Q: The target is an addiction module antidote protein of the HigA family: MTDFTTFETPAPHPGEHLREDYLPDYGLTAGALARAMGLKDRTRIERLIREKQPVTADTALRLARVFGTSADFWINLQTTHDLSKAAIAARDDLAKIQPLAPR

The starting minibinder is: MSSRERALFILVIARQYFGGDGGIFDEEDFAPELFDDVADLGRALVRNLRRRGGPRSKRRVRRLIEHLRRQKVDADAFIAILERYLR

Here is the predicted structure of the unmutated complex.
Amino acid sequence: MTDFTTFETPAPHPGEHLREDYLPDYGLTAGALARAMGLKDRTRIERLIREKQPVTADTALRLARVFGTSADFWINLQTTHDLSKAAIAARDDLAKIQPLAPR
Amino acid sequence: MSSRERALFILVIARQYFGGDGGIFDEEDFAPELFDDVADLGRALVRNLRRRGGPRSKRRVRRLIEHLRRQKVDADAFIAILERYLR
């Protein structure tokens, strides 16, 4: 089990990987990706690559179709980012919590 | 932190850069129980990068190395193996 309190900086937001690797690798703009994903406009992708919104389940499914990944890959990027970021922010508070024993 | 715990942490991070590419980070090649230390993990990743990587893989390797250097976990042996791949 990964101890997320080991992180010193958060794992990258999925938008970083999309912006820095996937868009350039495929020669895509945010607008072109939005069209390939069947989205109404580019706003969702622009917010994602600016790291202003999370990957949702719907977005993960669409990215998986476009890039030939699993949807779980994108969800796991988001989860690891969220957990690492939260663990850093709350390290001292989390250290105070003691496990409970089951009845 | 044990050598195995270090390898498992690095595995979590490396999967972020290569887990979407079929063949580079196959679940069968990177099951947590297969690695006793970080050098074993590095050699496995380089083997698959040499067999299945493209020119774009080196950018991702550089990004992975840069990220690992910002973490406290000692990844030096893993990084050294990846740096040889980049040369």

A: Every structure and binding outcome here is computed, not measured.

Q: How do the binder mutations R70→K and K72→G alter recognition of the target?

A: Predicted recognition improves, and this design becomes the incumbent. Position 70 still only grazes target E8 and T9. K72 rested against target E8, whereas glycine hydrogen-bonds to it through the backbone, perhaps helped by its flexibility. Neither mutation can be credited alone.

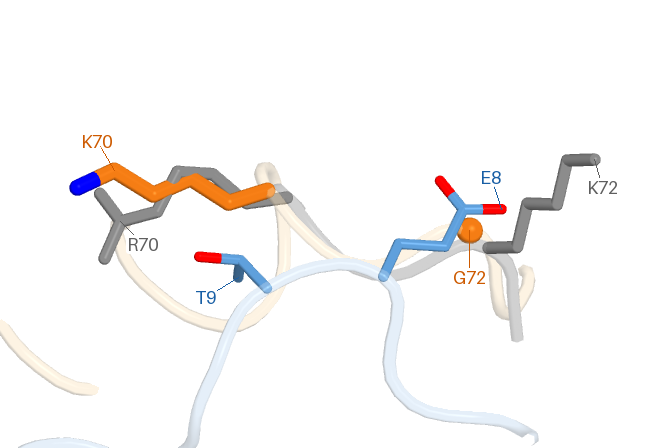
R70→K and K72→G beside target E8 and T9, with old side chains gray, new ones orange and target residues blue. In every panel, a dashed line is a polar contact in that particular model; the text follows the consensus of the predictions, so the two can differ.

Q: What would you anticipate from Y17→F with R60→L?

A: A predicted decline. Either ring at 17 lies against target H17, but uncharged leucine gives up R60's salt bridges to target D21 and D25, the likelier cause.

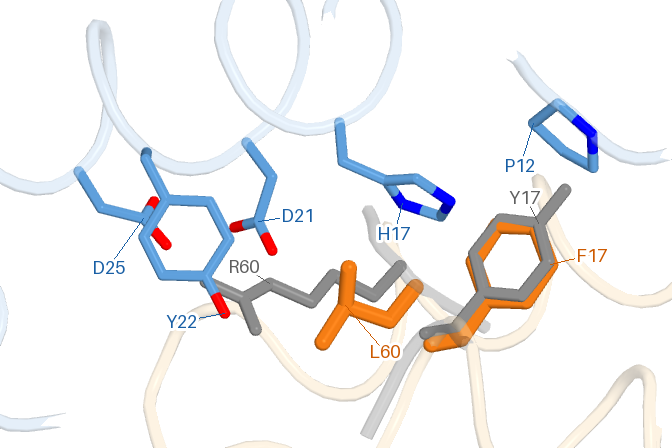
Y17→F and R60→L near target H17, D21 and D25.

Q: Do I13→W, Y17→Q, G19→W and R60→S help or hurt?

A: They hurt predicted binding badly. The tryptophans add packing on target A11, P12 and F73, but Q17 scarcely reaches target H17 and S60 loses the salt bridges. Those losses appear to outweigh the added surface.

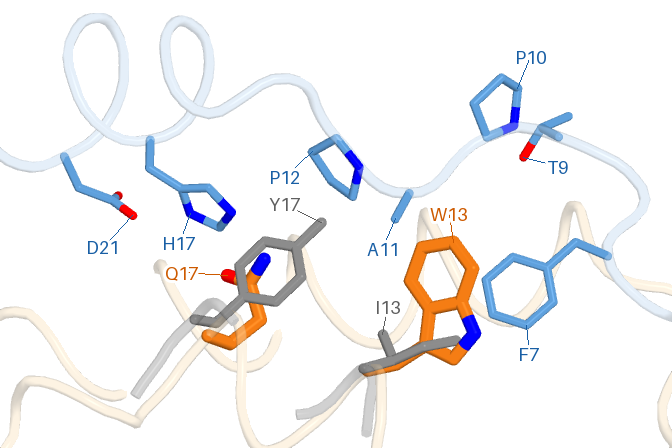
I13→W and Y17→Q near target F7, P12 and H17.

Q: Does V12→M with R63→Y retain, exceed or fall short of the incumbent's binding?

A: It is predicted to fall far short, with no reliable binding arrangement. V12 touched target T2, while R63 formed salt bridges with target E16 and D21 and hydrogen-bonded to H17. Losing that network is a plausible cause.

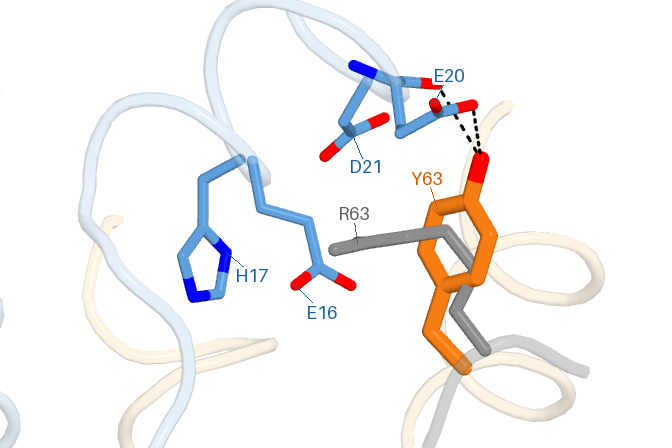
R63→Y with target E16, H17, E20 and D21.

Q: Is F9→H with D21→E an improvement or a regression?

A: A predicted regression. Histidine keeps the packing on target T6 and F7 but is less hydrophobic. The binder's longer E21 approaches target D25, where like charges may repel.

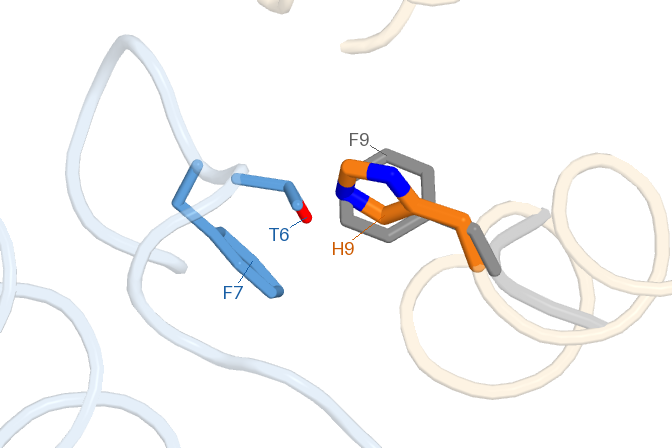
F9→H beside target T6 and F7.

Q: What do G20→A and D37→S do to recognition?

A: Modelled recognition is essentially unchanged, so neither is kept. Alanine's methyl settles against target T69 and F73, which glycine only skimmed. Position 37 makes no lasting contact either way.

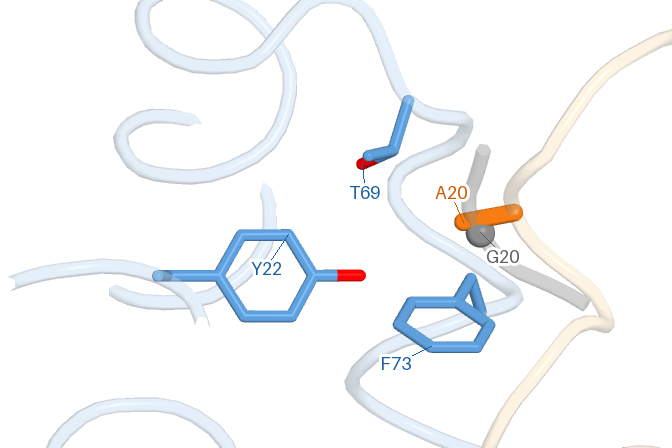
G20→A near target Y22, T69 and F73.

Q: What should I expect from L8→E, I13→M, G20→A and G23→K?

A: A predicted improvement, and all are carried forward. Where L8 made no lasting contact, glutamate hydrogen-bonds to the backbone of target M1 and T2 and to T2's side chain. M13 keeps the packing on target F7, A20 again meets target T69 and F73, and K23 stays clear. The new hydrogen bonds may explain the gain, though this round cannot isolate them.

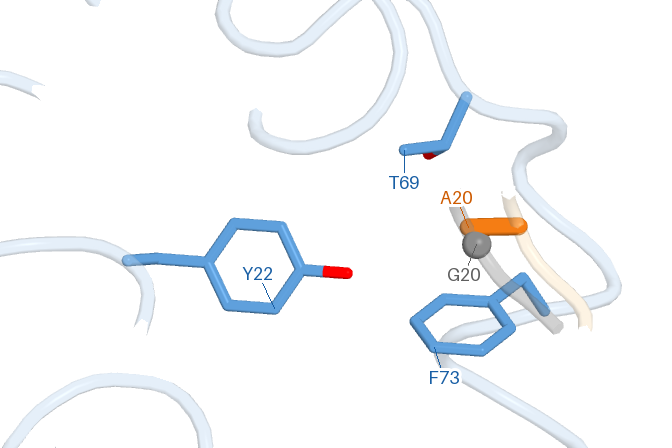
G20→A with target Y22, T69 and F73.

Q: Do F9→K, M13→F, G19→A and R59→F help or hurt?

A: Neither, by prediction, so the incumbent stays. F59 loses arginine's salt bridges to target D21 and D25. Possibly in compensation, F13 extends onto target A11 and P12, and K9 hydrogen-bonds to target T6's backbone. Position 19 still just brushes target F73.

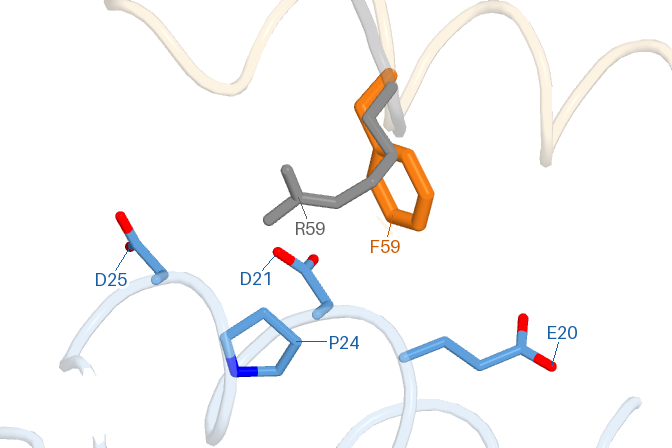
R59→F near target E20, D21 and D25.

Q: How does E8→R with Q16→E measure up to the incumbent?

A: Its predicted binding falls short. R8 touches target M1 but loses glutamate's hydrogen bonds. Position 16 still meets target L77, now placing a charge beside a hydrophobic side chain. Either could cost.

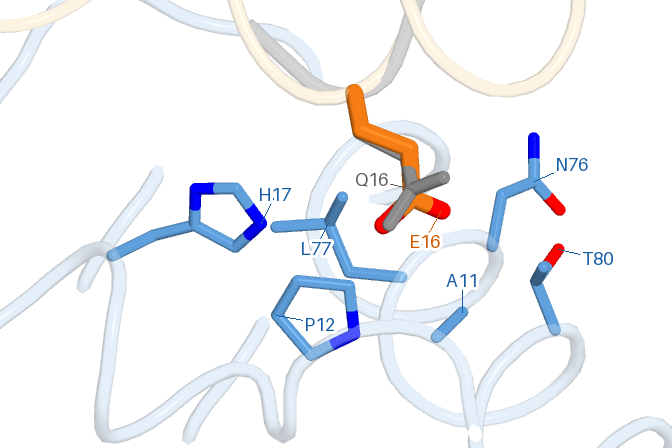
Q16→E near target P12, H17 and L77.

Q: Is E8→L with N48→A a step forward or back?

A: Back, in the predictions. Position 48 has no stable target contact before or after, and leucine cannot hydrogen-bond to target M1 and T2 as glutamate did. That points to position 8.

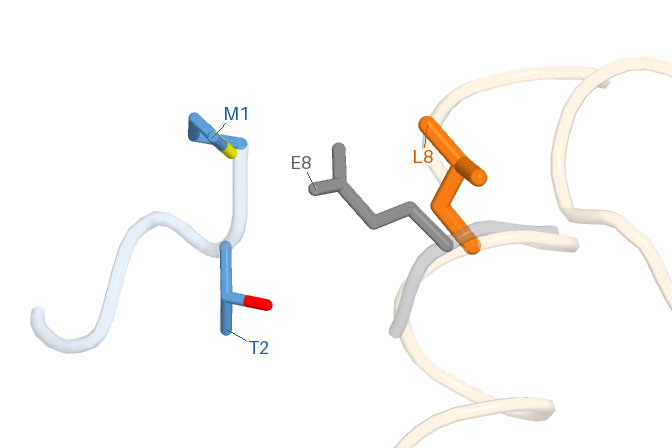
E8→L beside target M1 and T2.

Q: How does recognition respond to F9→S and Q16→V?

A: It is predicted to worsen sharply. Small serine gives up the ring's packing on target T6 and F7, and binder M13 also leaves F7. V16 adds contact with target P12 and H17, apparently too little to compensate.

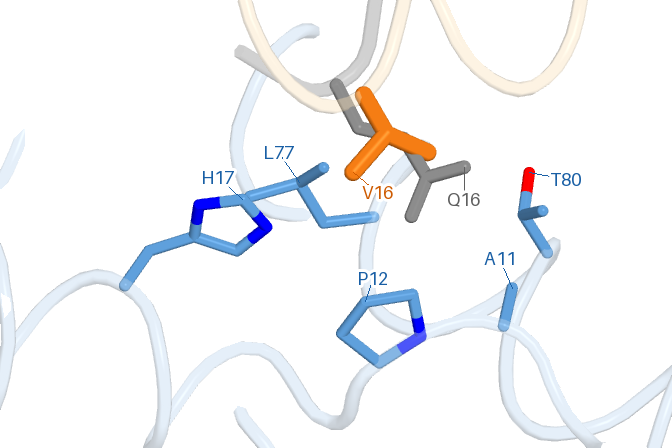
Q16→V near target P12, H17 and L77.

Q: What would you anticipate for E8→L with Q16→R?

A: A decline in computed binding. R16 reaches further than glutamine, hydrogen-bonding to target H17 and the backbone of P12 and L77. But L8 loses the hydrogen bonds to target M1 and T2, which may matter more.

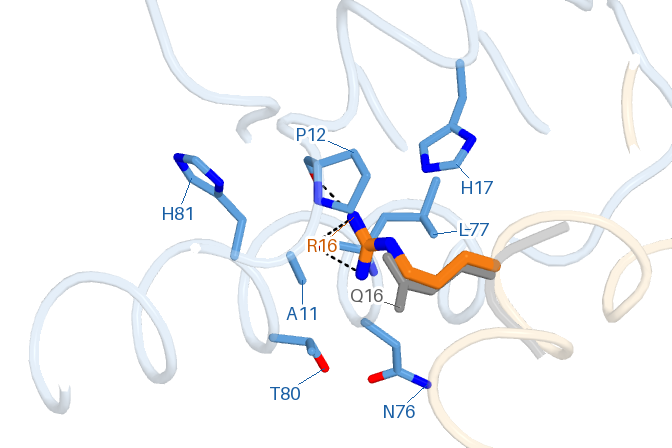
Q16→R among target A11, P12, H17 and L77.

Q: Does pairing F9→H with R60→Y help or hurt?

A: It hurts predicted binding. Histidine gains a hydrogen bond to target T6, but tyrosine loses the salt bridge to target D25, and binder E8 loses its bonds to target T2. Either mutation could be responsible.

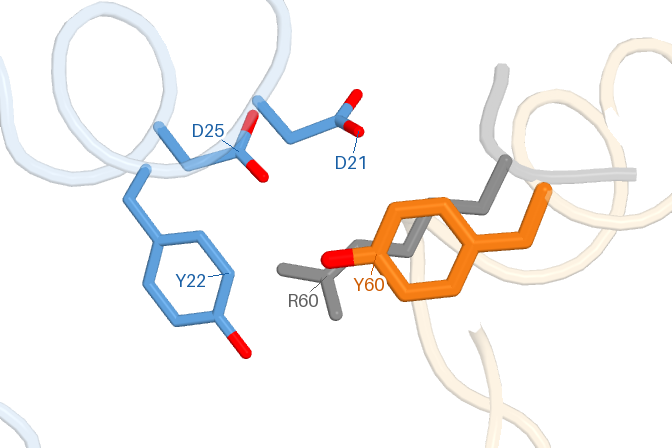
R60→Y near target D21, Y22 and D25.

Q: Does E8→L with A20→P match, beat or trail the incumbent?

A: It trails in predicted binding. Proline contacts target T69 and F73 as alanine did, so suspicion again falls on the lost hydrogen bonds to target M1 and T2.

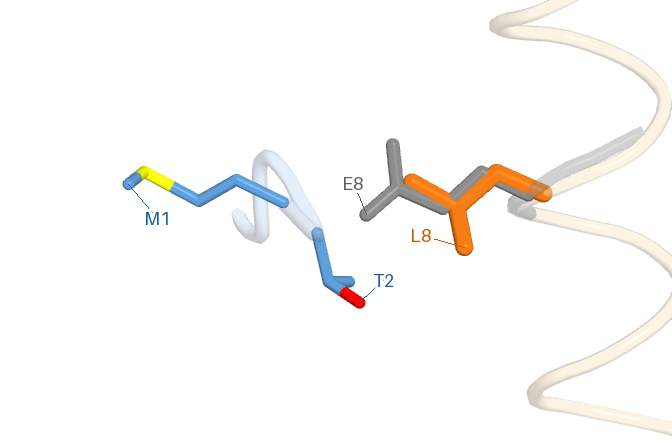
E8→L with target M1 and T2.

Q: Is I24→V with H67→R an improvement or a regression?

A: Neither; it is predicted to perform on par and is not kept. Arginine turns histidine's hydrogen bond with target E16 into a salt bridge and bonds to target P10's backbone, while position 24 stays off the interface. The contacts don't explain why nothing is gained.

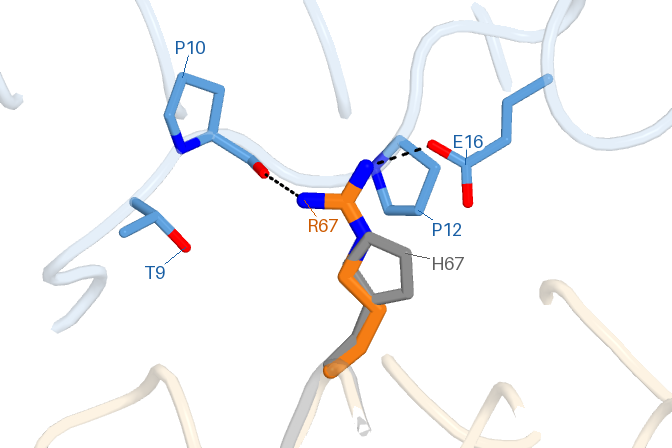
H67→R near target P10, P12 and E16.

Q: How do F9→Y, Y17→F, A20→P and G72→K alter recognition?

A: Modelled recognition worsens. F17 and P20 preserve their predecessors' contacts, but Y9 loses target T6. K72 forms a salt bridge with target E8 while nearing the like-charged target R91. Positions 9 and 72 seem the likelier causes.

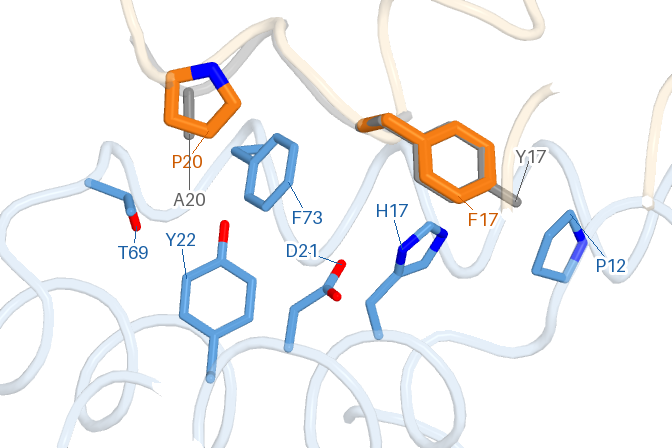
Y17→F and A20→P near target H17, T69 and F73.

Q: What would you expect of Y17→F with R52→H?

A: A predicted improvement, giving a new incumbent. Lacking tyrosine's hydroxyl, F17 nestles against target P12 as well as H17, and binder R60 regains a salt bridge to target D21. Position 52 stays off the target. Better ring packing is plausible but unproven: the earlier F17 variants, with different companion mutations, lacked that P12 contact and fared worse.

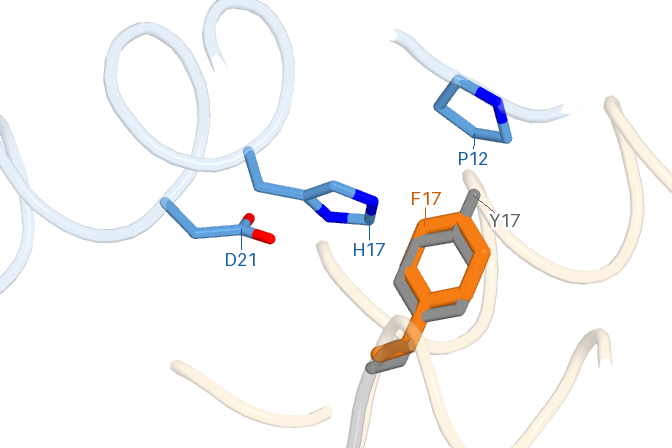
Y17→F near target P12, H17 and D21.

Q: Which design is best overall?

A: That incumbent, predicted to bind far better than the start, with a confidently modelled interface. It carries L8→E, I13→M, Y17→F, G20→A, G23→K, R52→H, R70→K and K72→G: MSSRERAEFILVMARQFFGADGKIFDEEDFAPELFDDVADLGRALVRNLRRHGGPRSKRRVRRLIEHLRKQGVDADAFIAILERYLR

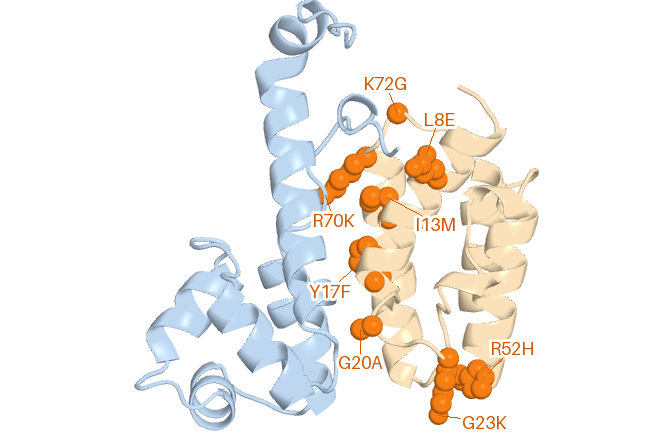
The final complex, with the target pale blue, the binder pale orange and side chains that differ from the start as orange spheres.

Q: What does this target want from a binder?

A: The predictions favor positive charge facing the target's acidic E16, D21 and D25, supplied by the binder's third helix. Arginines at 60 and 63 look most important, while R59 was replaceable in one combination.

On the binder's first helix, they favor glutamate at 8 to hydrogen-bond with target M1 and T2, phenylalanine at 9 and a hydrophobic residue at 13 against target F7, and phenylalanine at 17 against target P12 and H17. Glutamine at 16 is the safest choice beside target L77, though its replacements were never tested alone. In the loops, alanine at 20 and glycine at 72 fit well.

They disfavor removing the charge at binder 60 or 63, shrinking 9 to serine, replacing E8 with leucine or arginine, and bringing an acid close to target D25. Since every round combines mutations, these preferences are inferences, and extra contacts alone do not ensure better predicted binding.